# Fitting a minibinder to a DsbA family protein

The target is a DsbA family protein from a Chloroflexaceae bacterium. Members of this family typically help other proteins form disulfide bonds.

The site spans two helical stretches of the target, one bearing Glu45 and Ala46 and the other running through Asp173 to Gln180, along with neighboring loops.

Target sequence: MSELIAQTRHFRGDLDAPITMIEFSDFQCPYCGRHTVETVPQLDEAYIEAGLVRLGYYPLAFLGEQSLWAAEAGECAADQDAFWSYHDFLFNRMAVEGQRDFTRENLKLFAEELQLDTEAFNACMDEQKYAQQIMNDTSSAQSLGVRSTPTFLIDGWAVVGAQPYEIFSATIDDLLTQQQQ

The starting binder has 66 residues and meets the site mainly with its first and third helices.

Starting sequence: DRRERLSKSVRRMAENGEQSKSESFRELGPELRYLLAKAEATDDDEKAVSLLKEALRKTAEVIRAN

Folding the sequences together gives this model.
Amino acid sequence: MSELIAQTRHFRGDLDAPITMIEFSDFQCPYCGRHTVETVPQLDEAYIEAGLVRLGYYPLAFLGEQSLWAAEAGECAADQDAFWSYHDFLFNRMAVEGQRDFTRENLKLFAEELQLDTEAFNACMDEQKYAQQIMNDTSSAQSLGVRSTPTFLIDGWAVVGAQPYEIFSATIDDLLTQQQQ
Amino acid sequence: DRRERLSKSVRRMAENGEQSKSESFRELGPELRYLLAKAEATDDDEKAVSLLKEALRKTAEVIRAN
């Protein structure tokens, strides 16, 4: 778990939170989009806002070429401190609007819509600045035995799939009770 | 139901804190039960949720301090 945390570049929530949840995700995965739209707000309210859980994002970009491009775009947005804004933008389009066309051209338009520095973003994309890193992340996730998205590691406990909120809350509460001992 | 979800977690933290070997967690338990009781006494959902969020935040503070 500690090595995985060290390899995770994008966290939200209190960095000192007692519980770390890492999500292996693909921007083209409809279940990842559903989780982001439906379950994460409940986890935010109960755990992340309280400082009990920090949420990390780990790329598993394996559902095609557009998965790789979308993951690269996330990193290019992260250069401007906008990873989570861009992340949410893409999943809202995947889950709500049914947008599945993550071409490089569309990914640049999304950055413009979010009012990012488009010259810097487009250069990052055109240079393929993060392509190798995303491929390495994907290979590392697969070598850990992660075979589907979304998959979660919550301080060493695995939750596979876009499970109901209750599965996450039970796991988190179990871990929190252990820390009270 | 937001209220129900938060109440379940707060109640569990209170019960577990009361059984803790740590004094700080044992002291936390009654405080959480107080906030839980206040949340249960109101029919204002936003007020109840605010009280329950306070309880969870206090739990986080105690865990980080230990």
């Amino acid at each position: 778990m500690s090595e995985l945390i060290a390899q995770t570049r994008h966290f939200r929530g209190d960095l000192d939170a007692p519980i770390t949840m890492i999500e292996f995700s693909d921007f083209q995965c409809p279940y990842c989009g559903r989780h982001t739209v439906e379950t994460v707000p409940q986890l935010d309210e109960a755990y992340i806002e309280a400082g009990l859980v920090r949420l990390g994002y780990y790329p598993l970009a394996f559902l095609g070429e557009q998965s790789l491009w979308a993951a690269e775009a996330g990193e290019c947005a992260a250069d401007q401190d906008a990873f989570w804004s861009y992340h949410d933008f893409l999943f809202n389009r995947m889950a709500v609007e049914g947008q599945r066309d993550f071409t490089r051209e569309n990914l640049k338009l999304f950055a413009e819509e979010l009012q990012l520095d488009t010259e810097a973003f487009n250069a990052c994309m055109d240079e393929q600045k993060y392509a190798q890193q995303i491929m390495n992340d994907t290979s590392s996730a697969q070598s850990l035995g992660v075979r589907s998205t979304p998959t979660f590691l919550i301080d060493g406990w695995a939750v596979v799939g876009a499970q109901p909120y209750e599965i996450f809350s039970a796991t988190i509460d179990d871990l929190l009770t252990q820390q009270q001992q | 139901d937001r209220r129900e979800r938060l109440s379940k977690s707060v109640r569990r933290m209170a019960e577990n804190g009361e059984q803790s070997k740590s004094e700080s967690f044992r002291e936390l338990g009654p405080e959480l039960r107080y906030l839980l009781a206040k949340a249960e006494a109101t029919d204002d959902d936003e007020k109840a949720v605010s009280l329950l969020k306070e309880a969870l935040r206090k739990t986080a503070e105690v865990i980080r301090a230990n």

All structures and outcomes here come from computation, not from experiment. Every mutation is in the binder, and each mutant is built from, and compared with, the best design so far.

## 1. M13R, T59I and I63L

Met13, on helix 1, rests against the target's Asp173 and Leu176. On helix 3, Thr59 grazes target Leu52 and Gln180, while Ile63 meets Pro18 and Gln179. Is changing all three a gain, a loss or neutral?

A large predicted loss. The model cannot place this mutant reliably, so there are no new contacts to inspect and no mutation to single out.

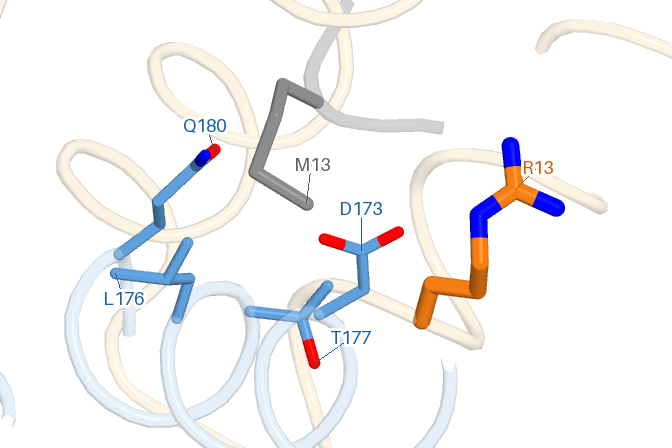
M13R, overlaid on the earlier design's pose, with the old side chain in gray, the new in orange, and target Asp173, Leu176, Thr177 and Gln180 in blue. Throughout, dashed lines are the polar contacts of just the one model drawn; the description keeps to bonds found in a majority of the models.

## 2. L6Q, K53R and L56S

The binder's Leu6 and Leu56 flank target Ala46, also touching Glu45 and Leu52 respectively. Its Lys53 forms salt bridges with target Glu45 and Glu49. How would a binder carrying these mutations fare?

Likely far worse, with no dependable binding pose. Arginine keeps the positive charge, so the more plausible trouble is replacing both leucines with polar residues, which cover a nonpolar patch poorly.

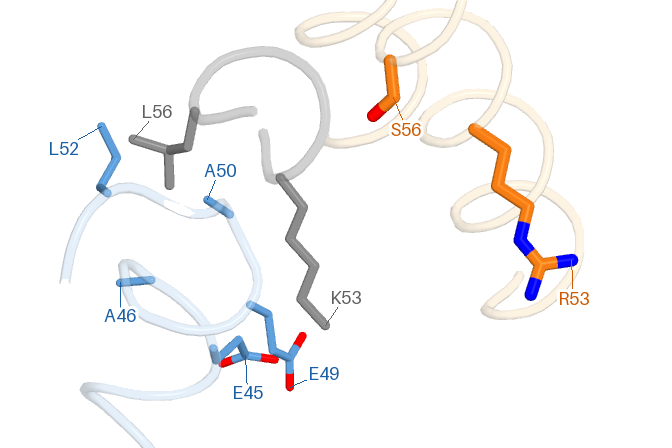
L56S and K53R, overlaid on the earlier pose, near target Glu45, Ala46, Glu49 and Leu52.

## 3. S9G and M13N

On helix 1, Ser9 hydrogen-bonds to the target's Tyr47 and Asp173, and Met13 lies against Asp173 and Leu176. After both are shortened, how does binding compare?

It is predicted to be much weaker, and the placement becomes uncertain. Glycine tends to loosen helices, and asparagine may be too short to cover target Leu176.

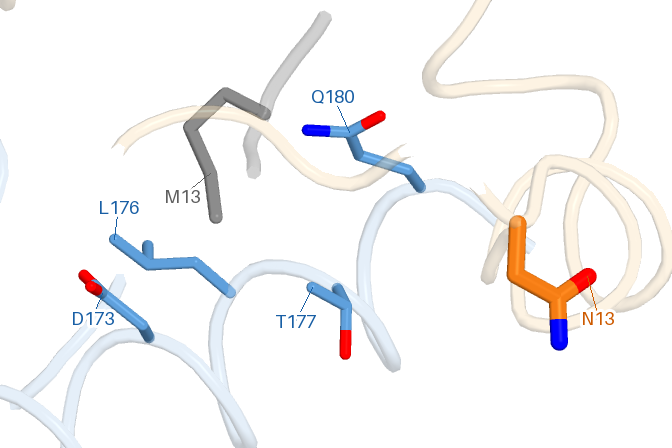
M13N, overlaid on the earlier pose, beside target Asp173, Leu176, Thr177 and Gln180.

## 4. R2Q, S9R and A60G

The binder's Arg2 pairs with target Glu45, Ser9 bonds to Tyr47 and Asp173, and Ala60 sits against Gly51 and Leu52. Do these mutations help, hurt or make no difference?

They are predicted to hurt badly, leaving no convincing complex. Losing a charge pair, crowding position 9 and putting glycine in helix 3 could each contribute.

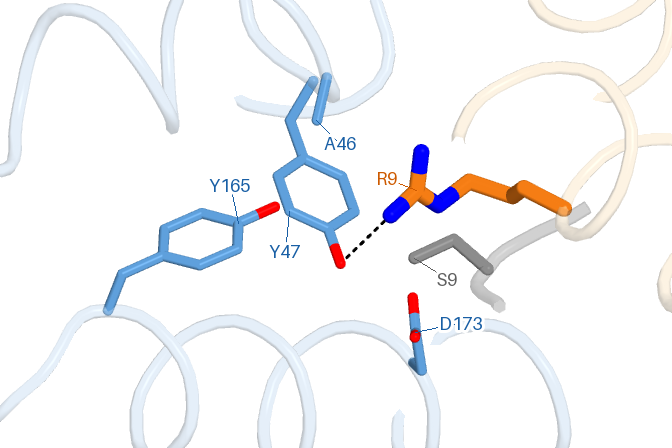
S9R among target Ala46, Tyr47, Tyr165 and Asp173.

## 5. M13R and N16V

Met13 contacts the target's Asp173 and Leu176. A turn further along helix 1, Asn16 hydrogen-bonds to target Gln180 and the backbone of Thr177. How would the binder do with arginine and valine here?

Likely better, and this becomes the best design so far. Arg13 still lies against target Leu176, but adds hydrogen bonds to Thr177, Gln180 and the backbone of Asp173. Val16 packs against Thr177 and Gln180. Elsewhere in the binder, Ile63 gains contact with Gln180, while Ser9 loses its hydrogen bonds.

Arginine plausibly suits this spot because its long stem covers leucine while its tip reaches polar partners. It was also in mutant 1, so the accompanying mutations evidently matter.

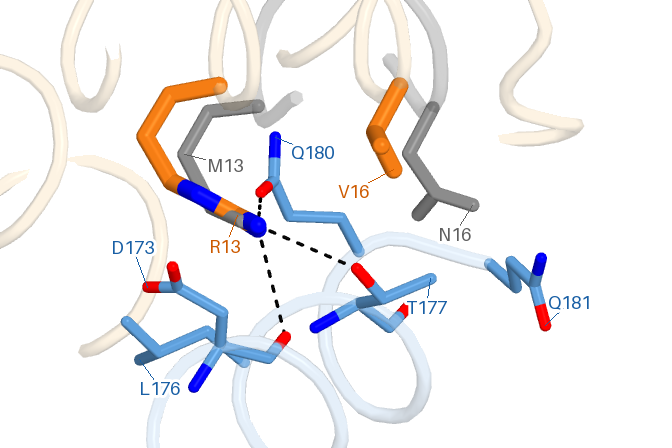
M13R and N16V against target Asp173, Leu176, Thr177, Gln180 and Gln181.

## 6. L6M and K53N

The binder's Leu6 touches target Glu45 and Ala46, and its Lys53 pairs with Glu45 and Glu49. Following these substitutions, how well does it bind?

Far less well, by prediction, and without a trustworthy pose. Methionine is a mild replacement for leucine, so suspicion leans toward asparagine, which is short, uncharged and unable to form salt bridges.

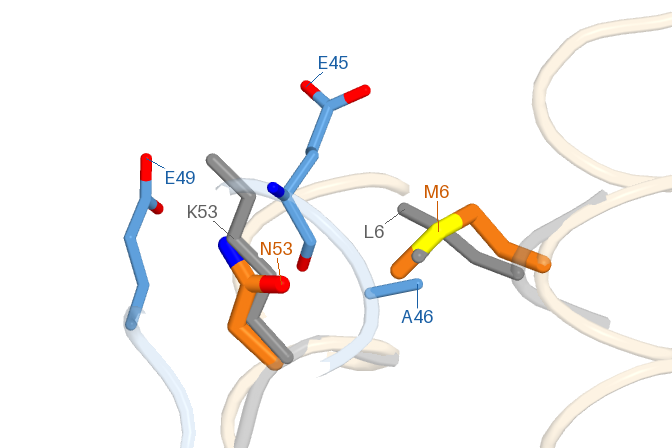
K53N and L6M, overlaid on the earlier pose, near target Glu45, Ala46 and Glu49.

## 7. F25Y and A60D

Phe25, on helix 2, leans on the target's Gln180. Ala60, on helix 3, fits against target Gly51 and Leu52. Is this pair a gain, a loss or neutral?

A heavy predicted loss, with the binder's position unresolved. Aspartate may be pushing a charge into a snug, uncharged contact, though tyrosine's added hydroxyl could share the blame.

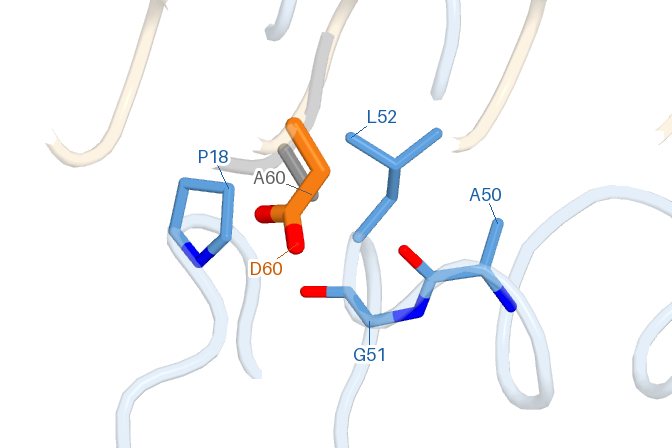
A60D next to target Pro18, Ala50, Gly51 and Leu52.

## 8. R12H, P30K and I63L

In the best design so far, Arg12 only brushes target Thr177, Pro30 has no lasting target contact, and Ile63 meets Pro18, Gln179 and Gln180. Were the binder to carry these mutations, how would it fare?

Likely better, so all three are carried forward. His12 settles against target Asp173, Leu63 keeps Pro18 and Gln179 but not Gln180, and Lys30 stays off the interface. These small shifts hardly explain the gain. Removing a proline may steady helix 2, but that is not tested alone.

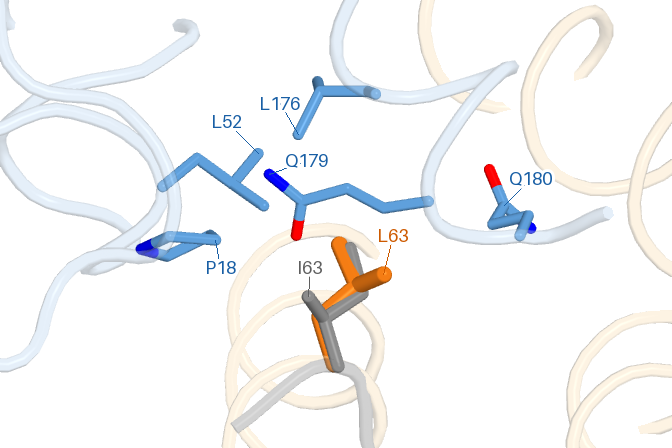
I63L among target Pro18, Leu52, Leu176, Gln179 and Gln180.

## 9. S9V, S24A and T59I

The binder's Ser9 now just skims target Tyr47, Ser24 makes no regular contact, and Thr59 rests on target Leu52. With all three made more hydrophobic, how does binding compare?

It is expected to be far weaker, and no reliable pose emerges. Positions 9 and 59 may lack room for larger side chains. T59I also appeared in mutant 1, whose other mutations have both since been adopted, making it a suspect.

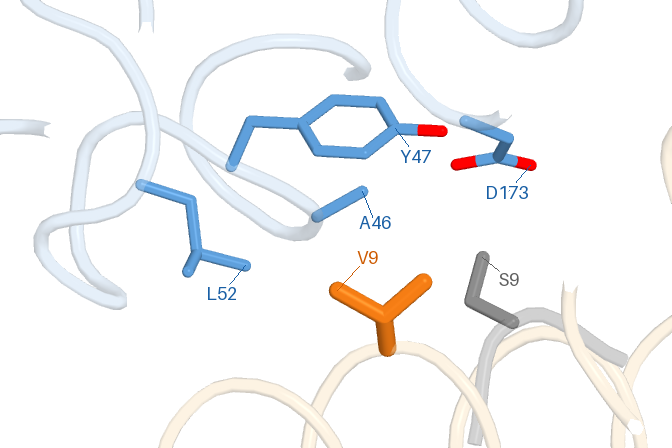
S9V near target Ala46, Tyr47, Leu52 and Asp173.

## 10. R13K, T59D and L63N

Arg13 hydrogen-bonds along the target helix from Asp173 to Gln180. Thr59 covers target Leu52, and Leu63 meets Pro18 and Gln179. Do these mutations improve binding, weaken it or leave it alone?

They are predicted to weaken it sharply, and the docking is uncertain. Lysine keeps the charge but lacks arginine's broad hydrogen-bonding tip, while aspartate and asparagine probably make poor partners for leucine and proline.

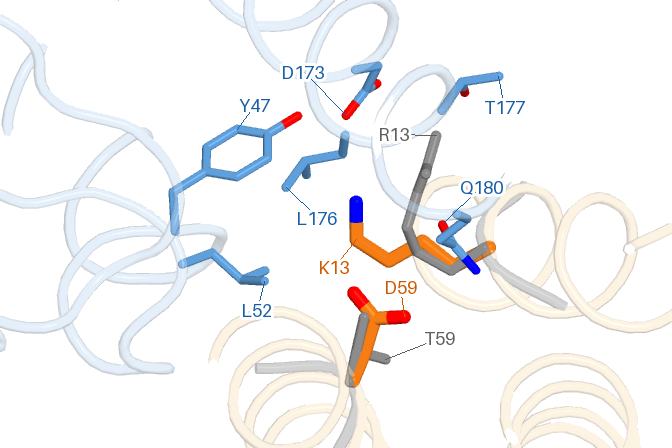
R13K and T59D, overlaid on the earlier pose, with target Tyr47, Leu52, Asp173, Leu176, Thr177 and Gln180.

## 11. L6R and L56A

Both binder leucines touch target Ala46, with Leu6 also reaching Glu45 and Leu56 reaching Leu52. How would arginine and alanine fare in their place?

Likely much worse, as the model finds no credible fit. As in mutant 2, both leucines go together, suggesting that nonpolar bulk around target Ala46 matters, without showing which leucine matters more.

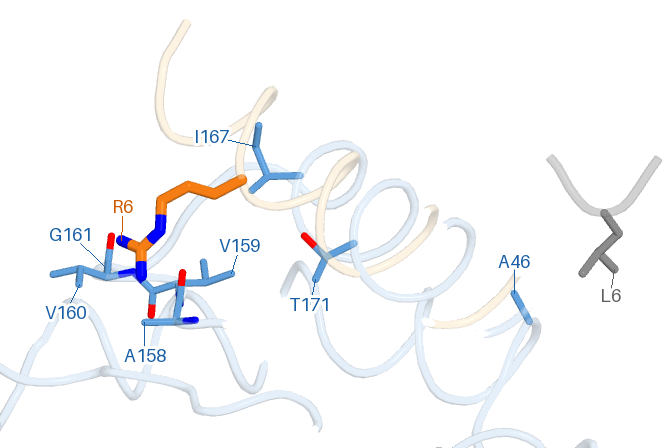
L6R, overlaid on the earlier pose, with target Ala46, Ala158, Val159, Val160, Gly161, Ile167 and Thr171.

## 12. G17A and A41G

Gly17, on helix 1, makes glancing contact with target Gln180. Ala41, on helix 2, has no steady partner on the target. After these swaps, how does the binder compare?

It is predicted to bind comparably, and neither mutation is kept. Ala17 still only grazes Gln180, Gly41 stays clear, and the binder's Leu63 picks up Gln180. Both positions seem peripheral enough to tolerate a methyl group more or less.

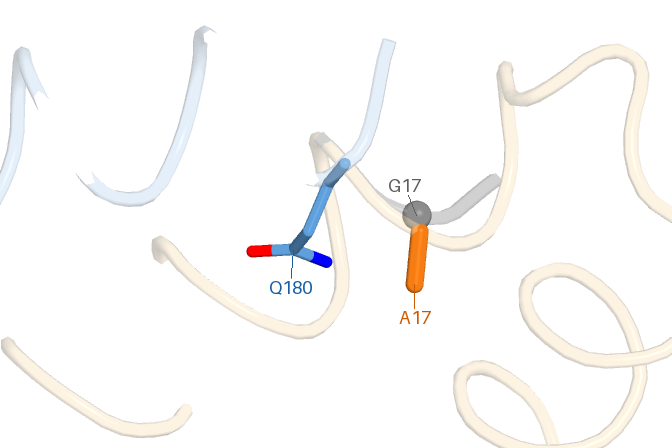
G17A beside target Gln180.

## 13. H12R, V16N and L63I

His12 touches the target's Asp173, Val16 lies on Thr177 and Gln180, and Leu63 meets Pro18 and Gln179. Is restoring their starting residues a gain, a loss or neutral?

Neutral, by prediction, so the best design so far stands. Arg12 forms salt bridges with target Asp173 and Asp174, Asn16 hydrogen-bonds to Thr177, and Ile63 adds Gln180, all without clear benefit. Only M13R and P30K separate this mutant from the start, which points toward Arg13 as the important interface change, though Lys30 may help indirectly.

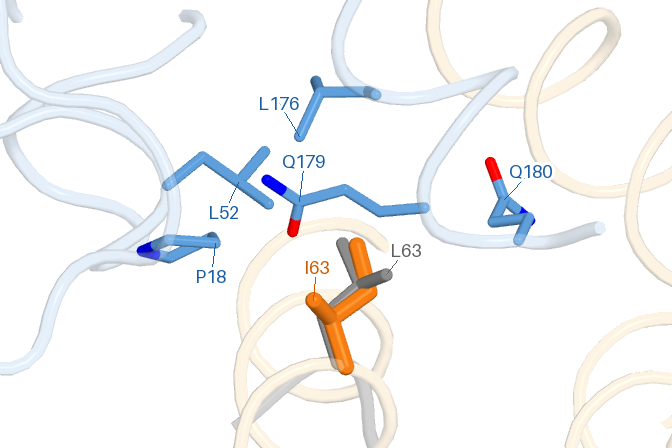
L63I with target Pro18, Leu52, Leu176, Gln179 and Gln180.

## 14. R2K, L6D and K53Y

The binder's Arg2 and Lys53 both pair with target Glu45, Lys53 also reaches Glu49, and Leu6 sits against Glu45 and Ala46. How would a binder with these changes do?

Likely far worse, with no well-defined pose. Tyrosine removes a positive charge and aspartate adds a negative one, probably an unwelcome combination beside the target's glutamates.

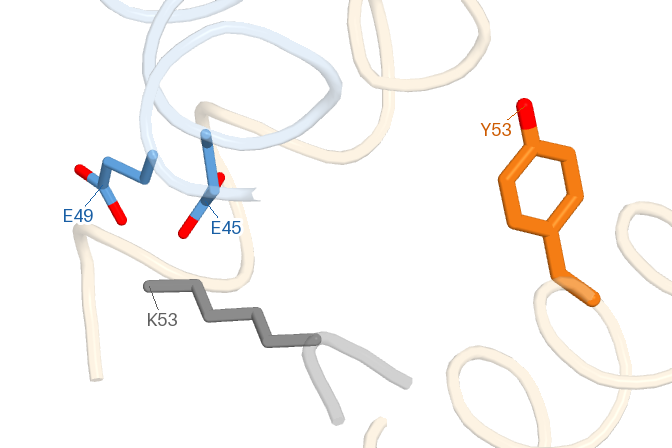
K53Y, overlaid on the earlier pose, near target Glu45 and Glu49.

## 15. R5Y and L56P

Arg5, on helix 1, hydrogen-bonds to target Gln42, lies against Tyr165 and pairs with Glu45. Leu56 covers target Ala46 and Leu52. Following these mutations, how does binding compare?

It is predicted to be far weaker, although the binder still docks. Tyr5 keeps Gln42 and Tyr165 but trades the Glu45 salt bridge for a hydrogen bond. Pro56 touches target Ala50 and Leu52, leaving Ala46. The binder's Arg13 gains a salt bridge to Asp173, but Lys53 loses its bridge to Glu45, Arg2 stops packing there, and Ala60 leaves Gly51. Proline may distort helix 3, compounding the lost charge.

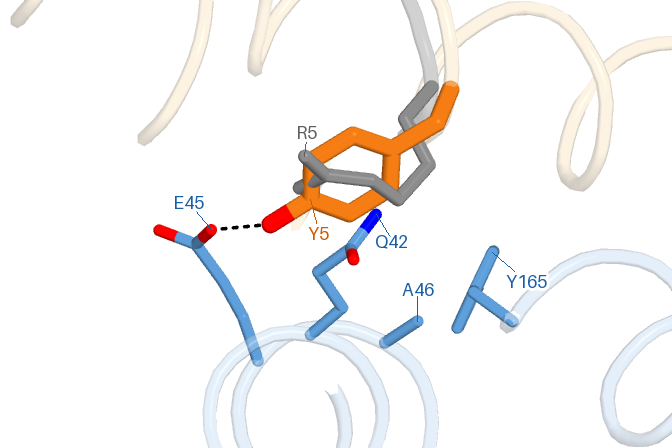
R5Y near target Gln42, Glu45, Ala46 and Tyr165.

## What this target wants

The best design overall is mutant 8, carrying R12H, M13R, N16V, P30K and I63L. It is predicted to bind far better than the start, with a confidently modelled interface.

Final sequence: DRRERLSKSVRHRAEVGEQSKSESFRELGKELRYLLAKAEATDDDEKAVSLLKEALRKTAEVLRAN

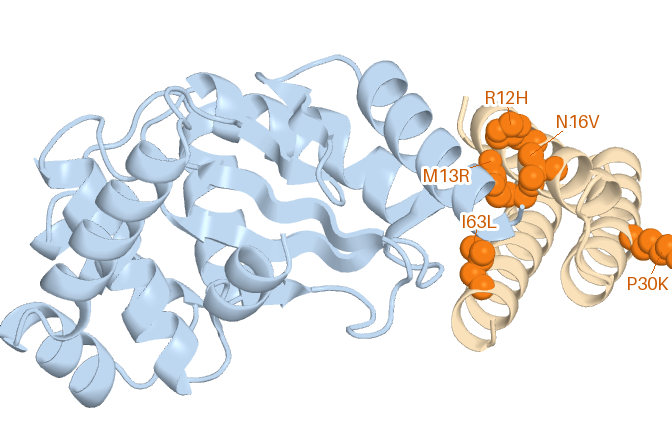
The final complex, with the target in pale blue, the binder in pale orange, and side chains that differ from the start as orange spheres.

Every mutant combines mutations, so single-position preferences are inferences. The predictions favor arginine at binder position 13, covering target Leu176 and hydrogen-bonding along its helix. They also favor positive charges facing the acidic residues: binder Arg2, Arg5 and Lys53 at target Glu45, with Lys53 also reaching Glu49. Binder Arg64 pairs with target Asp14, but is never varied.

Around target Ala46, Gly51 and Leu52, the predictions favor leucines at binder positions 6 and 56, with compact Ser9, Thr59 and Ala60 nearby. Leucine or isoleucine at 63 suits target Pro18, and positions 12, 16 and 17 allow some latitude.

They argue against polar replacements for the leucines, extra bulk at 9 or 59, aspartate at 6, 59 or 60, proline at 56, and removing positive charge near target Glu45.